Designing a minibinder for a bacterial phosphoesterase

Target, a bacterial phosphoesterase: MNSRATIIGLISDTHGLVRPEVFAALQGVSQIFHAGDVGPADVLTELAAIAPIRAVYGNTDAPGRADLVECIEDVIDGVRIVVTHGHELGSPTPPKLVGAFPKADVIVYGHTHQQLVTKAARRIVVNPGAAGPRRFKLQPCVAKLYIWQGQADVELIPLGVAVEE

Starting binder: QKFNFLEIFLRLARVFRENLSGPASFVRIMKRLIKYYGASGDSADVDEMMAFAEELAEVVESAGSSSSKKAKAVRKLERKIEKLLKKQQ

A model of the two together, with the target as the first chain:
Amino acid sequence: MNSRATIIGLISDTHGLVRPEVFAALQGVSQIFHAGDVGPADVLTELAAIAPIRAVYGNTDAPGRADLVECIEDVIDGVRIVVTHGHELGSPTPPKLVGAFPKADVIVYGHTHQQLVTKAARRIVVNPGAAGPRRFKLQPCVAKLYIWQGQADVELIPLGVAVEE
Amino acid sequence: QKFNFLEIFLRLARVFRENLSGPASFVRIMKRLIKYYGASGDSADVDEMMAFAEELAEVVESAGSSSSKKAKAVRKLERKIEKLLKKQQ
Repeated sequence: MNSRATIIGLISDTHGLVRPEVFAALQGVSQIFHAGDVGPADVLTELAAIAPIRAVYGNTDAPGRADLVECIEDVIDGVRIVVTHGHELGSPTPPKLVGAFPKADVIVYGHTHQQLVTKAARRIVVNPGAAGPRRFKLQPCVAKLYIWQGQADVELIPLGVAVEE
Repeated sequence: QKFNFLEIFLRLARVFRENLSGPASFVRIMKRLIKYYGASGDSADVDEMMAFAEELAEVVESAGSSSSKKAKAVRKLERKIEKLLKKQQ
């Protein structure tokens, strides 16, 4: 697409597992945002081999961890980005997230394990899906966020066939 | 063309060494990656990396709590990976 775009890796709900496919799926990103339910700190260490990573708490992450924050708020090439797990909203939905973060251009969340991209006007709400152990029959997933000249787009990247039974 | 798993191994070795993470976690992720990507990679590189992972696992097992011995083993692996990467160029 745009060869000068900033590409950010989006990952969530790893719950202690970094699937091998993640290394190829997020190859080339400039940084990674993790939307929570990380598991042990080794997850972030493994992902740091791909790119610098920032992560938020999810509801299963212990409080007081220095490697997690409550929320990420950033501006990249004119795009306002928020990363939140969303569990404080109960069952997070795009309308609730937009209500909580009305100035954000891109809202990244997790918690539900369901990959989802909604686009309205200049706003994107994205759940990259869960990248860790397969829950129910949801395919594990990550995403890439492309940012250029104040615009953003998201690509969901399904990870291979889950083998857990 | 996917990605160069030797490059990922080198970056993992550096991350574990720089963050003082335990080499056992590094060995585990190395073996997982070799298992997953081995069928699609250069078989000579895969065999050599598996041998490195097994050598490092033995050092980790025998070193007990000695962080110095573990760090030395990771640095040795790092140098071997760098050598393999140069051969690919």

All structures and binding outcomes below were computed, and none was measured.

1. The first trial paired R11F with F16Q in the binder's first helix. Arg11 had hydrogen-bonded to the backbone of target Ala49 and Ile50, and Phe16 had rested on target Thr45. The predicted effect on binding was strongly unfavorable, and the starting design stayed. No reliable pose emerged. Either the loss of a hydrogen-bond donor or the loss of a ring could have been responsible.

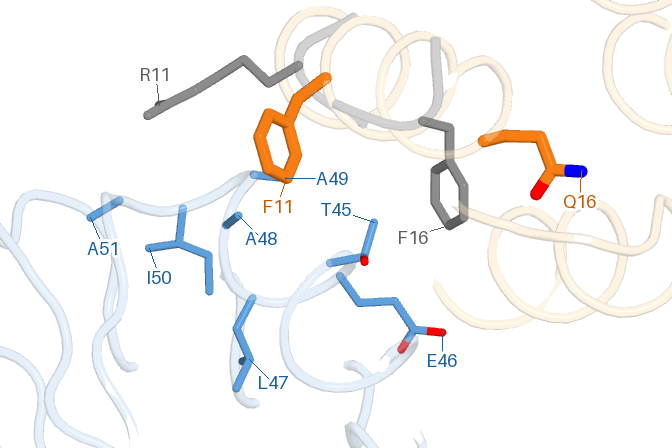
R11F and F16Q overlaid on the earlier pose near target Thr45, Ala49 and Ile50, with old side chains gray, new ones orange and target residues blue. Dashes in these pictures mark polar contacts in a single prediction; the text goes by what most predictions agree on, which may be fewer bonds.

2. Next came K2R, L12W, S25N and L33I. Lys2 had grazed target Gln27, Leu12 had lain against target Glu46 and Ala49, Ser25 had hydrogen-bonded to target Asp42, and Leu33 had covered target Pro20 and Phe23. With these edits, the modelled binder fell far short of the starting design and could not be placed with confidence. Tryptophan may have crowded the interface, but no edit could be singled out.

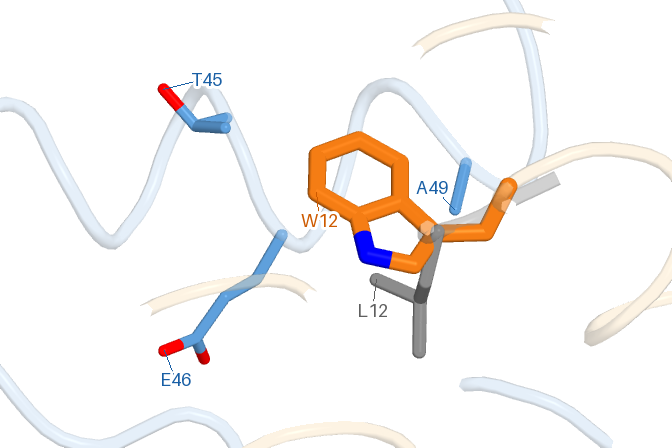
L12W beside target Thr45, Glu46 and Ala49.

3. I29Q changed a second-helix residue that had packed against target Glu46. The variant's predicted affinity came out far ahead, making it the best design so far. Gln29 hydrogen-bonded to target Glu46 and the backbone of target Val18 while packing on target Phe23, and binder Ser25 also gained a hydrogen bond to Glu46. The amide probably satisfied polar groups that isoleucine could only cover.

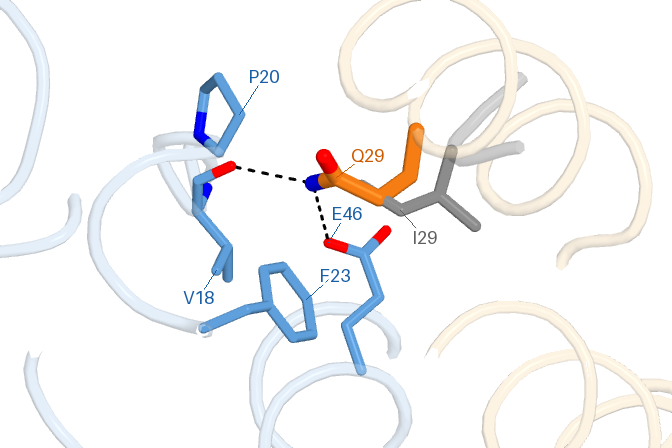
I29Q among target Val18, Pro20, Phe23 and Glu46.

4. This trial combined Q1S, I8M and M30V. Gln1 had hydrogen-bonded through its backbone to target Gln27, Ile8 had touched target Phe23, and Met30 had no lasting target contact. The computed effect was negligible, and the edits were dropped. Ser1 kept the bond, which needed no particular side chain. Met8 additionally reached target Ala49 and Ile50, without evident benefit.

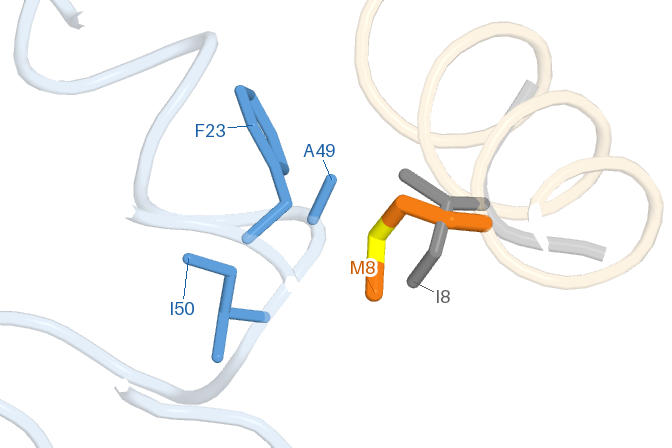
I8M near target Phe23, Ala49 and Ile50.

5. M50E and E58K in the third helix, with L77I in the fourth, changed residues that had no steady hold on the target. With them, the binder was predicted to outbind the best design so far, and all three were kept. The new residues made no steady contact either, and binder Tyr37 lost its packing on target Ala24. The contacts did not explain the gain.

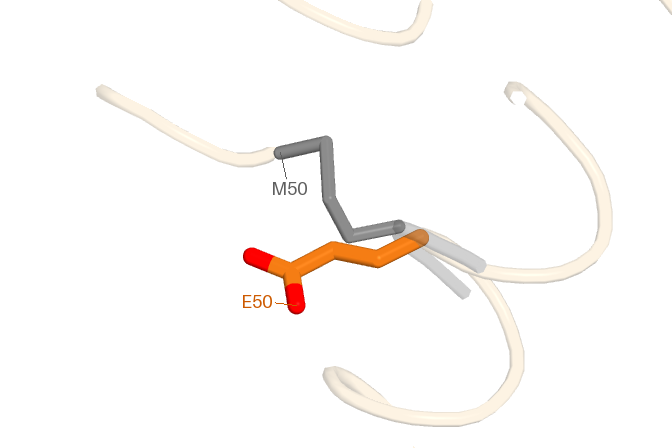
M50E, with no target residue close enough to draw.

6. F16L, Q29A and Y36A shrank three side chains. Phe16 had covered target Thr45 and Glu46, Gln29 had bridged target Val18 and Glu46, and Tyr36 had lain on target Pro20 and Glu21. Predicted affinity came out far behind the best design so far, with no dependable pose. Removing the Gln29 amide was a likely cause, although the two lost rings may also have mattered.

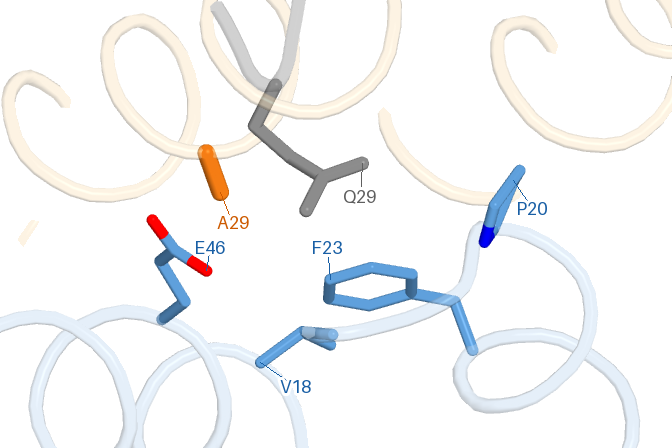
Q29A near target Val18, Phe23 and Glu46.

7. K2N, L12Y, S25R and Y36H came together. Lys2 had brushed target Gln27, and Leu12 had touched target Phe23, Glu46 and Ala49. Ser25 had met target Asp42 and Glu46, and Tyr36 target Pro20 and Glu21. The predicted effect was unfavorable, and the set was discarded. Arg25 formed a salt bridge with target Glu46 and a hydrogen bond to the backbone of target Gly16. However, Tyr12 missed target Phe23, and binder Val15 and Phe16 lost contact with target Ala48 and Thr45, respectively. Poorer seating of the first helix may have outweighed the new bonds.

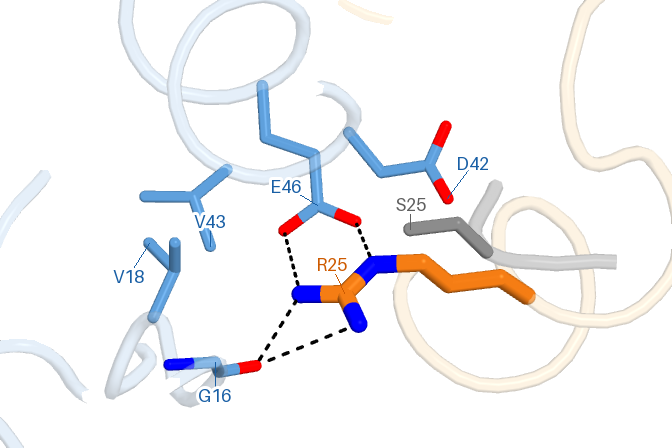
S25R near target Gly16, Asp42 and Glu46.

8. The edits were K2P, F5L, I8M and K69D. Lys2 had skimmed target Gln27 and Ile8 had touched target Phe23, while Phe5 and Lys69 had no stable target contact. The modelled binder outperformed the best design so far and replaced it. Met8 added target Ala49 and binder Tyr37 regained target Ala24, though binder Leu12 and Phe16 lost some packing. I8M had brought no evident gain in trial 4, so it could not simply be given the credit.

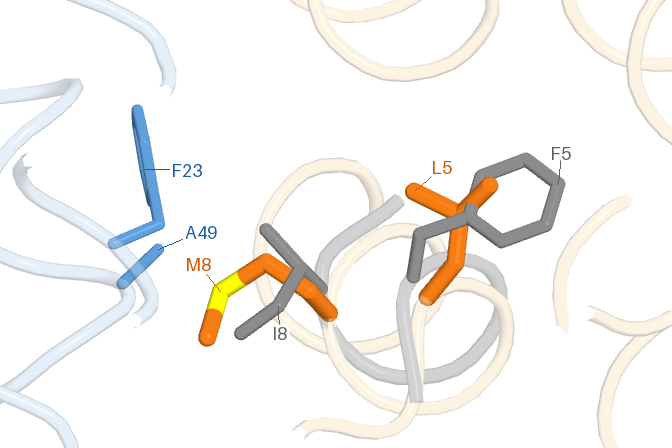
I8M and F5L, with target Phe23 and Ala49.

9. Q29M replaced the amide bonded to target Val18 and Glu46, and R32W replaced an arginine resting on target Pro20. Computed affinity fell far behind, and neither edit was kept. Met29 still packed on target Phe23 and Glu46 but lost both hydrogen bonds, while Trp32 spread over target Leu17, Arg19 and Pro20. Broader packing apparently could not replace the polar links.

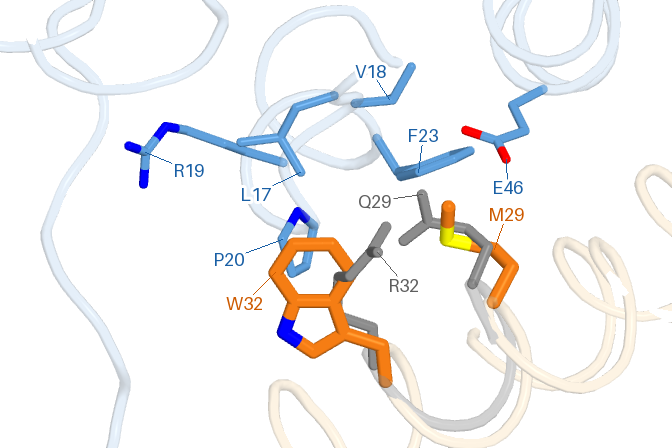
Q29M and R32W near target Val18, Arg19, Pro20 and Glu46.

10. This trial joined F3L, N4Q, N19D and Y37H. Phe3 had covered target Phe23, Ala24 and Gln27, Asn4 had grazed that same Gln27, and Asn19 had touched target Thr45. Tyr37 had hydrogen-bonded to the backbone of target Pro20. The prediction was strongly unfavorable, with no trustworthy pose, and the set was dropped. Histidine may have been too short to make the bond, or Asp19 unwelcome near an acidic surface.

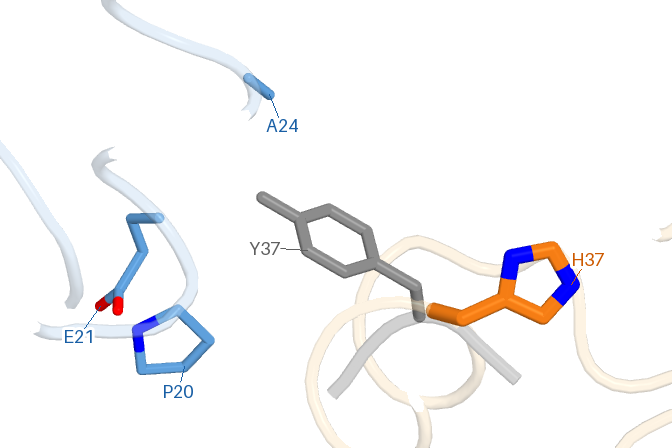
Y37H overlaid on the earlier pose near target Pro20, Glu21 and Ala24.

11. F3M and L33M changed two residues flanking target Phe23. Phe3 had also touched target Ala24 and Gln27, and Leu33 target Pro20. With both in place, the binder was predicted roughly to match the best design so far, which was retained. The methionines kept Phe23 but let go of Gln27 and Pro20, while binder Leu12 and Phe16 recovered their lost packing. Flexible nonpolar chains seemed adequate here.

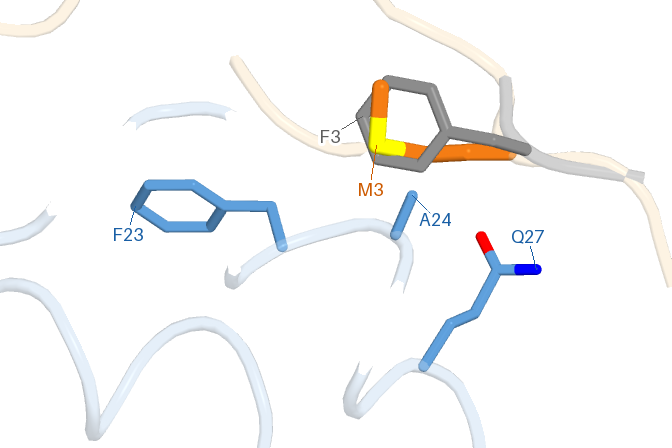
F3M beside target Phe23, Ala24 and Gln27.

12. S25L and R32M made two polar positions nonpolar. Ser25 had touched target Asp42 and hydrogen-bonded to target Glu46, and Arg32 had lain on target Pro20. Predicted affinity came out far behind, and the pair was dropped. The pose was uncertain, but losing a hydroxyl and a positive charge near acidic target residues was plausibly costly.

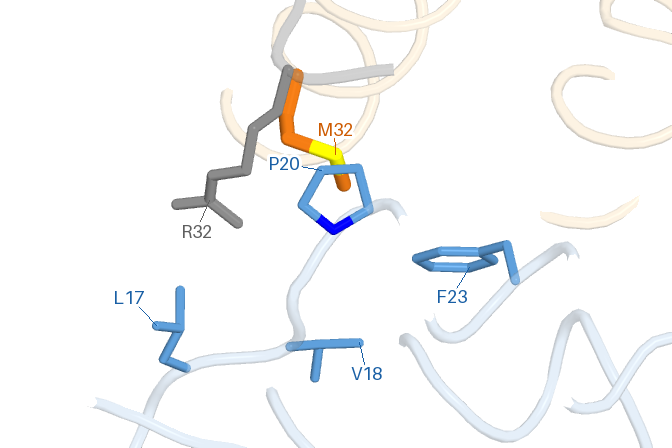
R32M overlaid on the earlier pose near target Leu17, Pro20 and Phe23.

13. G22K altered a glycine that scarcely reached target Asp42, and Q29F replaced the glutamine bonded to target Val18 and Glu46. The computed effect was strongly unfavorable, and neither was kept. Lys22 formed a salt bridge with target Asp42, but Phe29 offered only packing, and binder Arg11 lost its hydrogen bond to the backbone of target Ala49. The ring probably left polar groups unsatisfied and may have displaced the first helix.

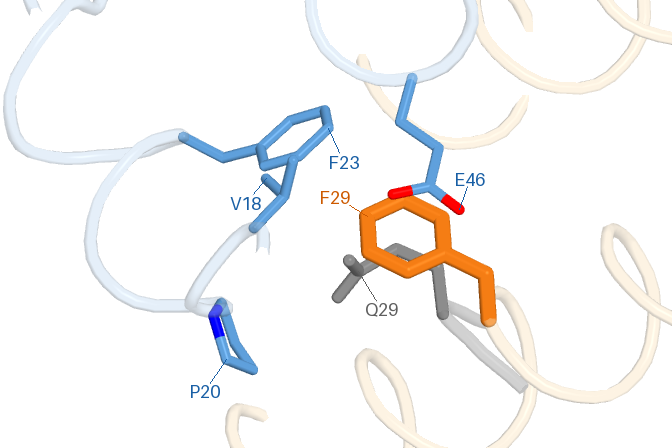
Q29F among target Val18, Phe23 and Glu46.

14. F3Y added a hydroxyl to the ring on target Phe23, Ala24 and Gln27, and S25P removed the one bonded to target Glu46. The modelled binder greatly underperformed the best design so far. Tyr3 and binder Gln1 both lost target Gln27, and Pro25 merely touched target Asp42. The missing hydrogen bonds may have explained the drop, and proline could also have strained the helix.

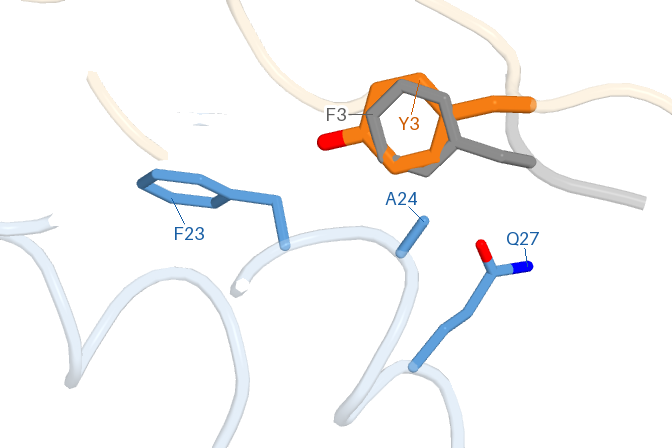
F3Y beside target Phe23, Ala24 and Gln27.

15. Q1S was paired with I34L. Gln1 had bonded through its backbone to target Gln27, and Ile34 had no persistent target contact. Predicted affinity came out ahead, and both edits were carried forward. Ser1 kept the bond and Leu34 made no steady contact. Binder Leu12 regained target Glu46, and binder Phe16 regained target Thr45 and Glu46. Similar contacts had returned in trial 11 without a gain, so the cause remained unclear.

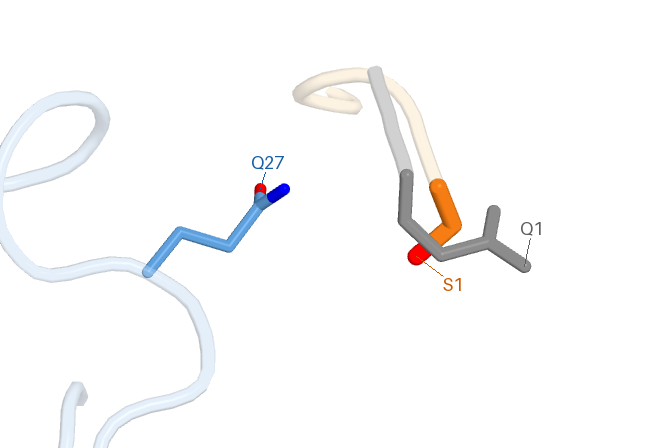
Q1S beside target Gln27.

16. F3L, V15L, F16Q and R32M were combined. Phe3 had covered target Phe23, Ala24 and Gln27, and Val15 target Thr45, Ala48 and Ala49. Phe16 had touched target Thr45 and Glu46, and Arg32 target Leu17 and Pro20. The predicted effect was strongly unfavorable, no convincing pose emerged, and the set was discarded. Three of these edits had appeared in earlier large losses, but never alone, so blame could not be assigned.

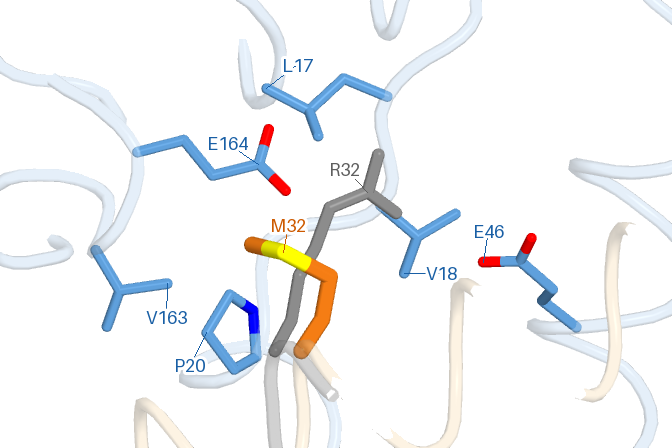
R32M overlaid on the earlier pose near target Leu17, Pro20 and Val163.

17. Y36V and Y37F came with F52L. Both tyrosines had packed on target Pro20, Tyr36 also touching target Glu21 and Tyr37 bonding to the Pro20 backbone. Phe52 had no steady target contact. The binder was predicted to fall far short of the best design so far, and its placement was unreliable. Losing one ring and the neighboring hydroxyl may have loosened its grip on the proline.

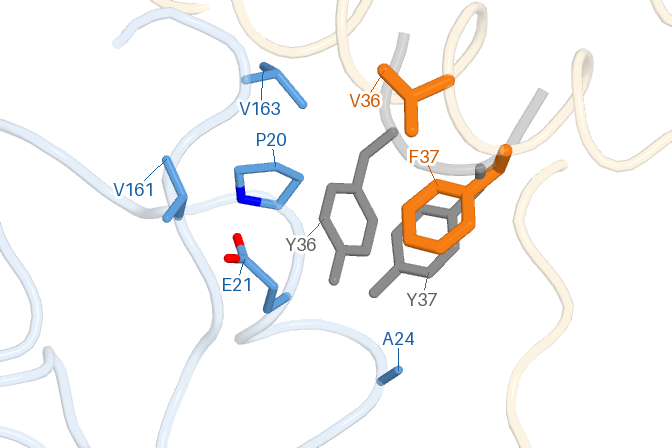
Y37F and Y36V overlaid on the earlier pose near target Pro20, Glu21 and Ala24.

18. Y36V and Y37F, at the same tyrosines on target Pro20, were tried with M30V, at a position lacking steady target contact. Predicted affinity again came out far behind, with no secure pose. Since M30V had been tolerated in trial 4, the shared tyrosine edits were the likely cause, though their separate effects remained unknown.

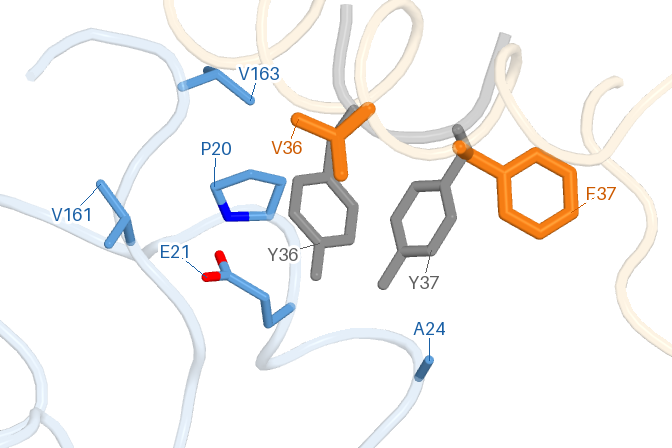
Y36V and Y37F overlaid on the earlier pose near target Pro20, Glu21 and Ala24.

The overall best design came from trial 15 and carried Q1S, K2P, F5L, I8M, I29Q, I34L, M50E, E58K, K69D and L77I. It had a confidently modelled interface and was predicted to bind far better than the starting design.

Final binder: SPFNLLEMFLRLARVFRENLSGPASFVRQMKRLLKYYGASGDSADVDEMEAFAEELAKVVESAGSSSSDKAKAVRKIERKIEKLLKKQQ

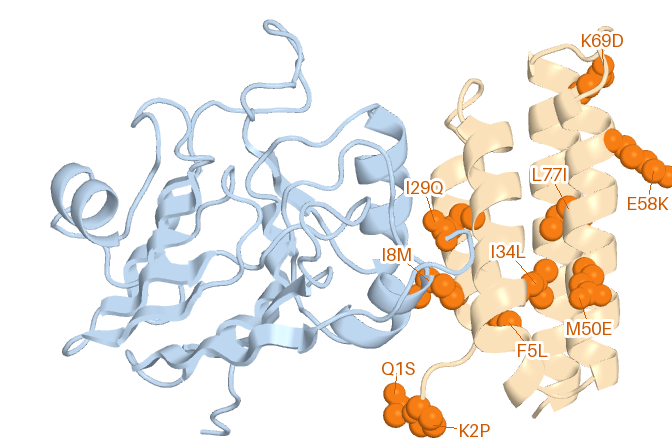
The final complex, with the target pale blue, the binder pale orange and side chains that differ from the start as orange spheres.

Above all, the predictions favored glutamine at binder position 29, hydrogen-bonded to target Glu46 and the Val18 backbone. This was the only edit tested alone. Binder Ser25 supplied a small polar partner for the same glutamate, while binder Tyr36 and Tyr37 covered target Pro20, with Tyr37 bonding to its backbone. Around target Phe23, the predictions favored nonpolar side chains at binder positions 3, 8, 12 and 33, with methionine tolerated at 3, 8 and 33. On less direct evidence, they favored keeping binder Arg11, Val15 and Phe16 along target Thr45 to Ala49, and binder Arg32 over target Pro20.

The changes to avoid, judging from variants with several edits, were nonpolar residues at binder position 29, replacement of Ser25, large rings at 12 and loss of the tyrosine pair. New salt bridges did not rescue predicted binding when established contacts were lost.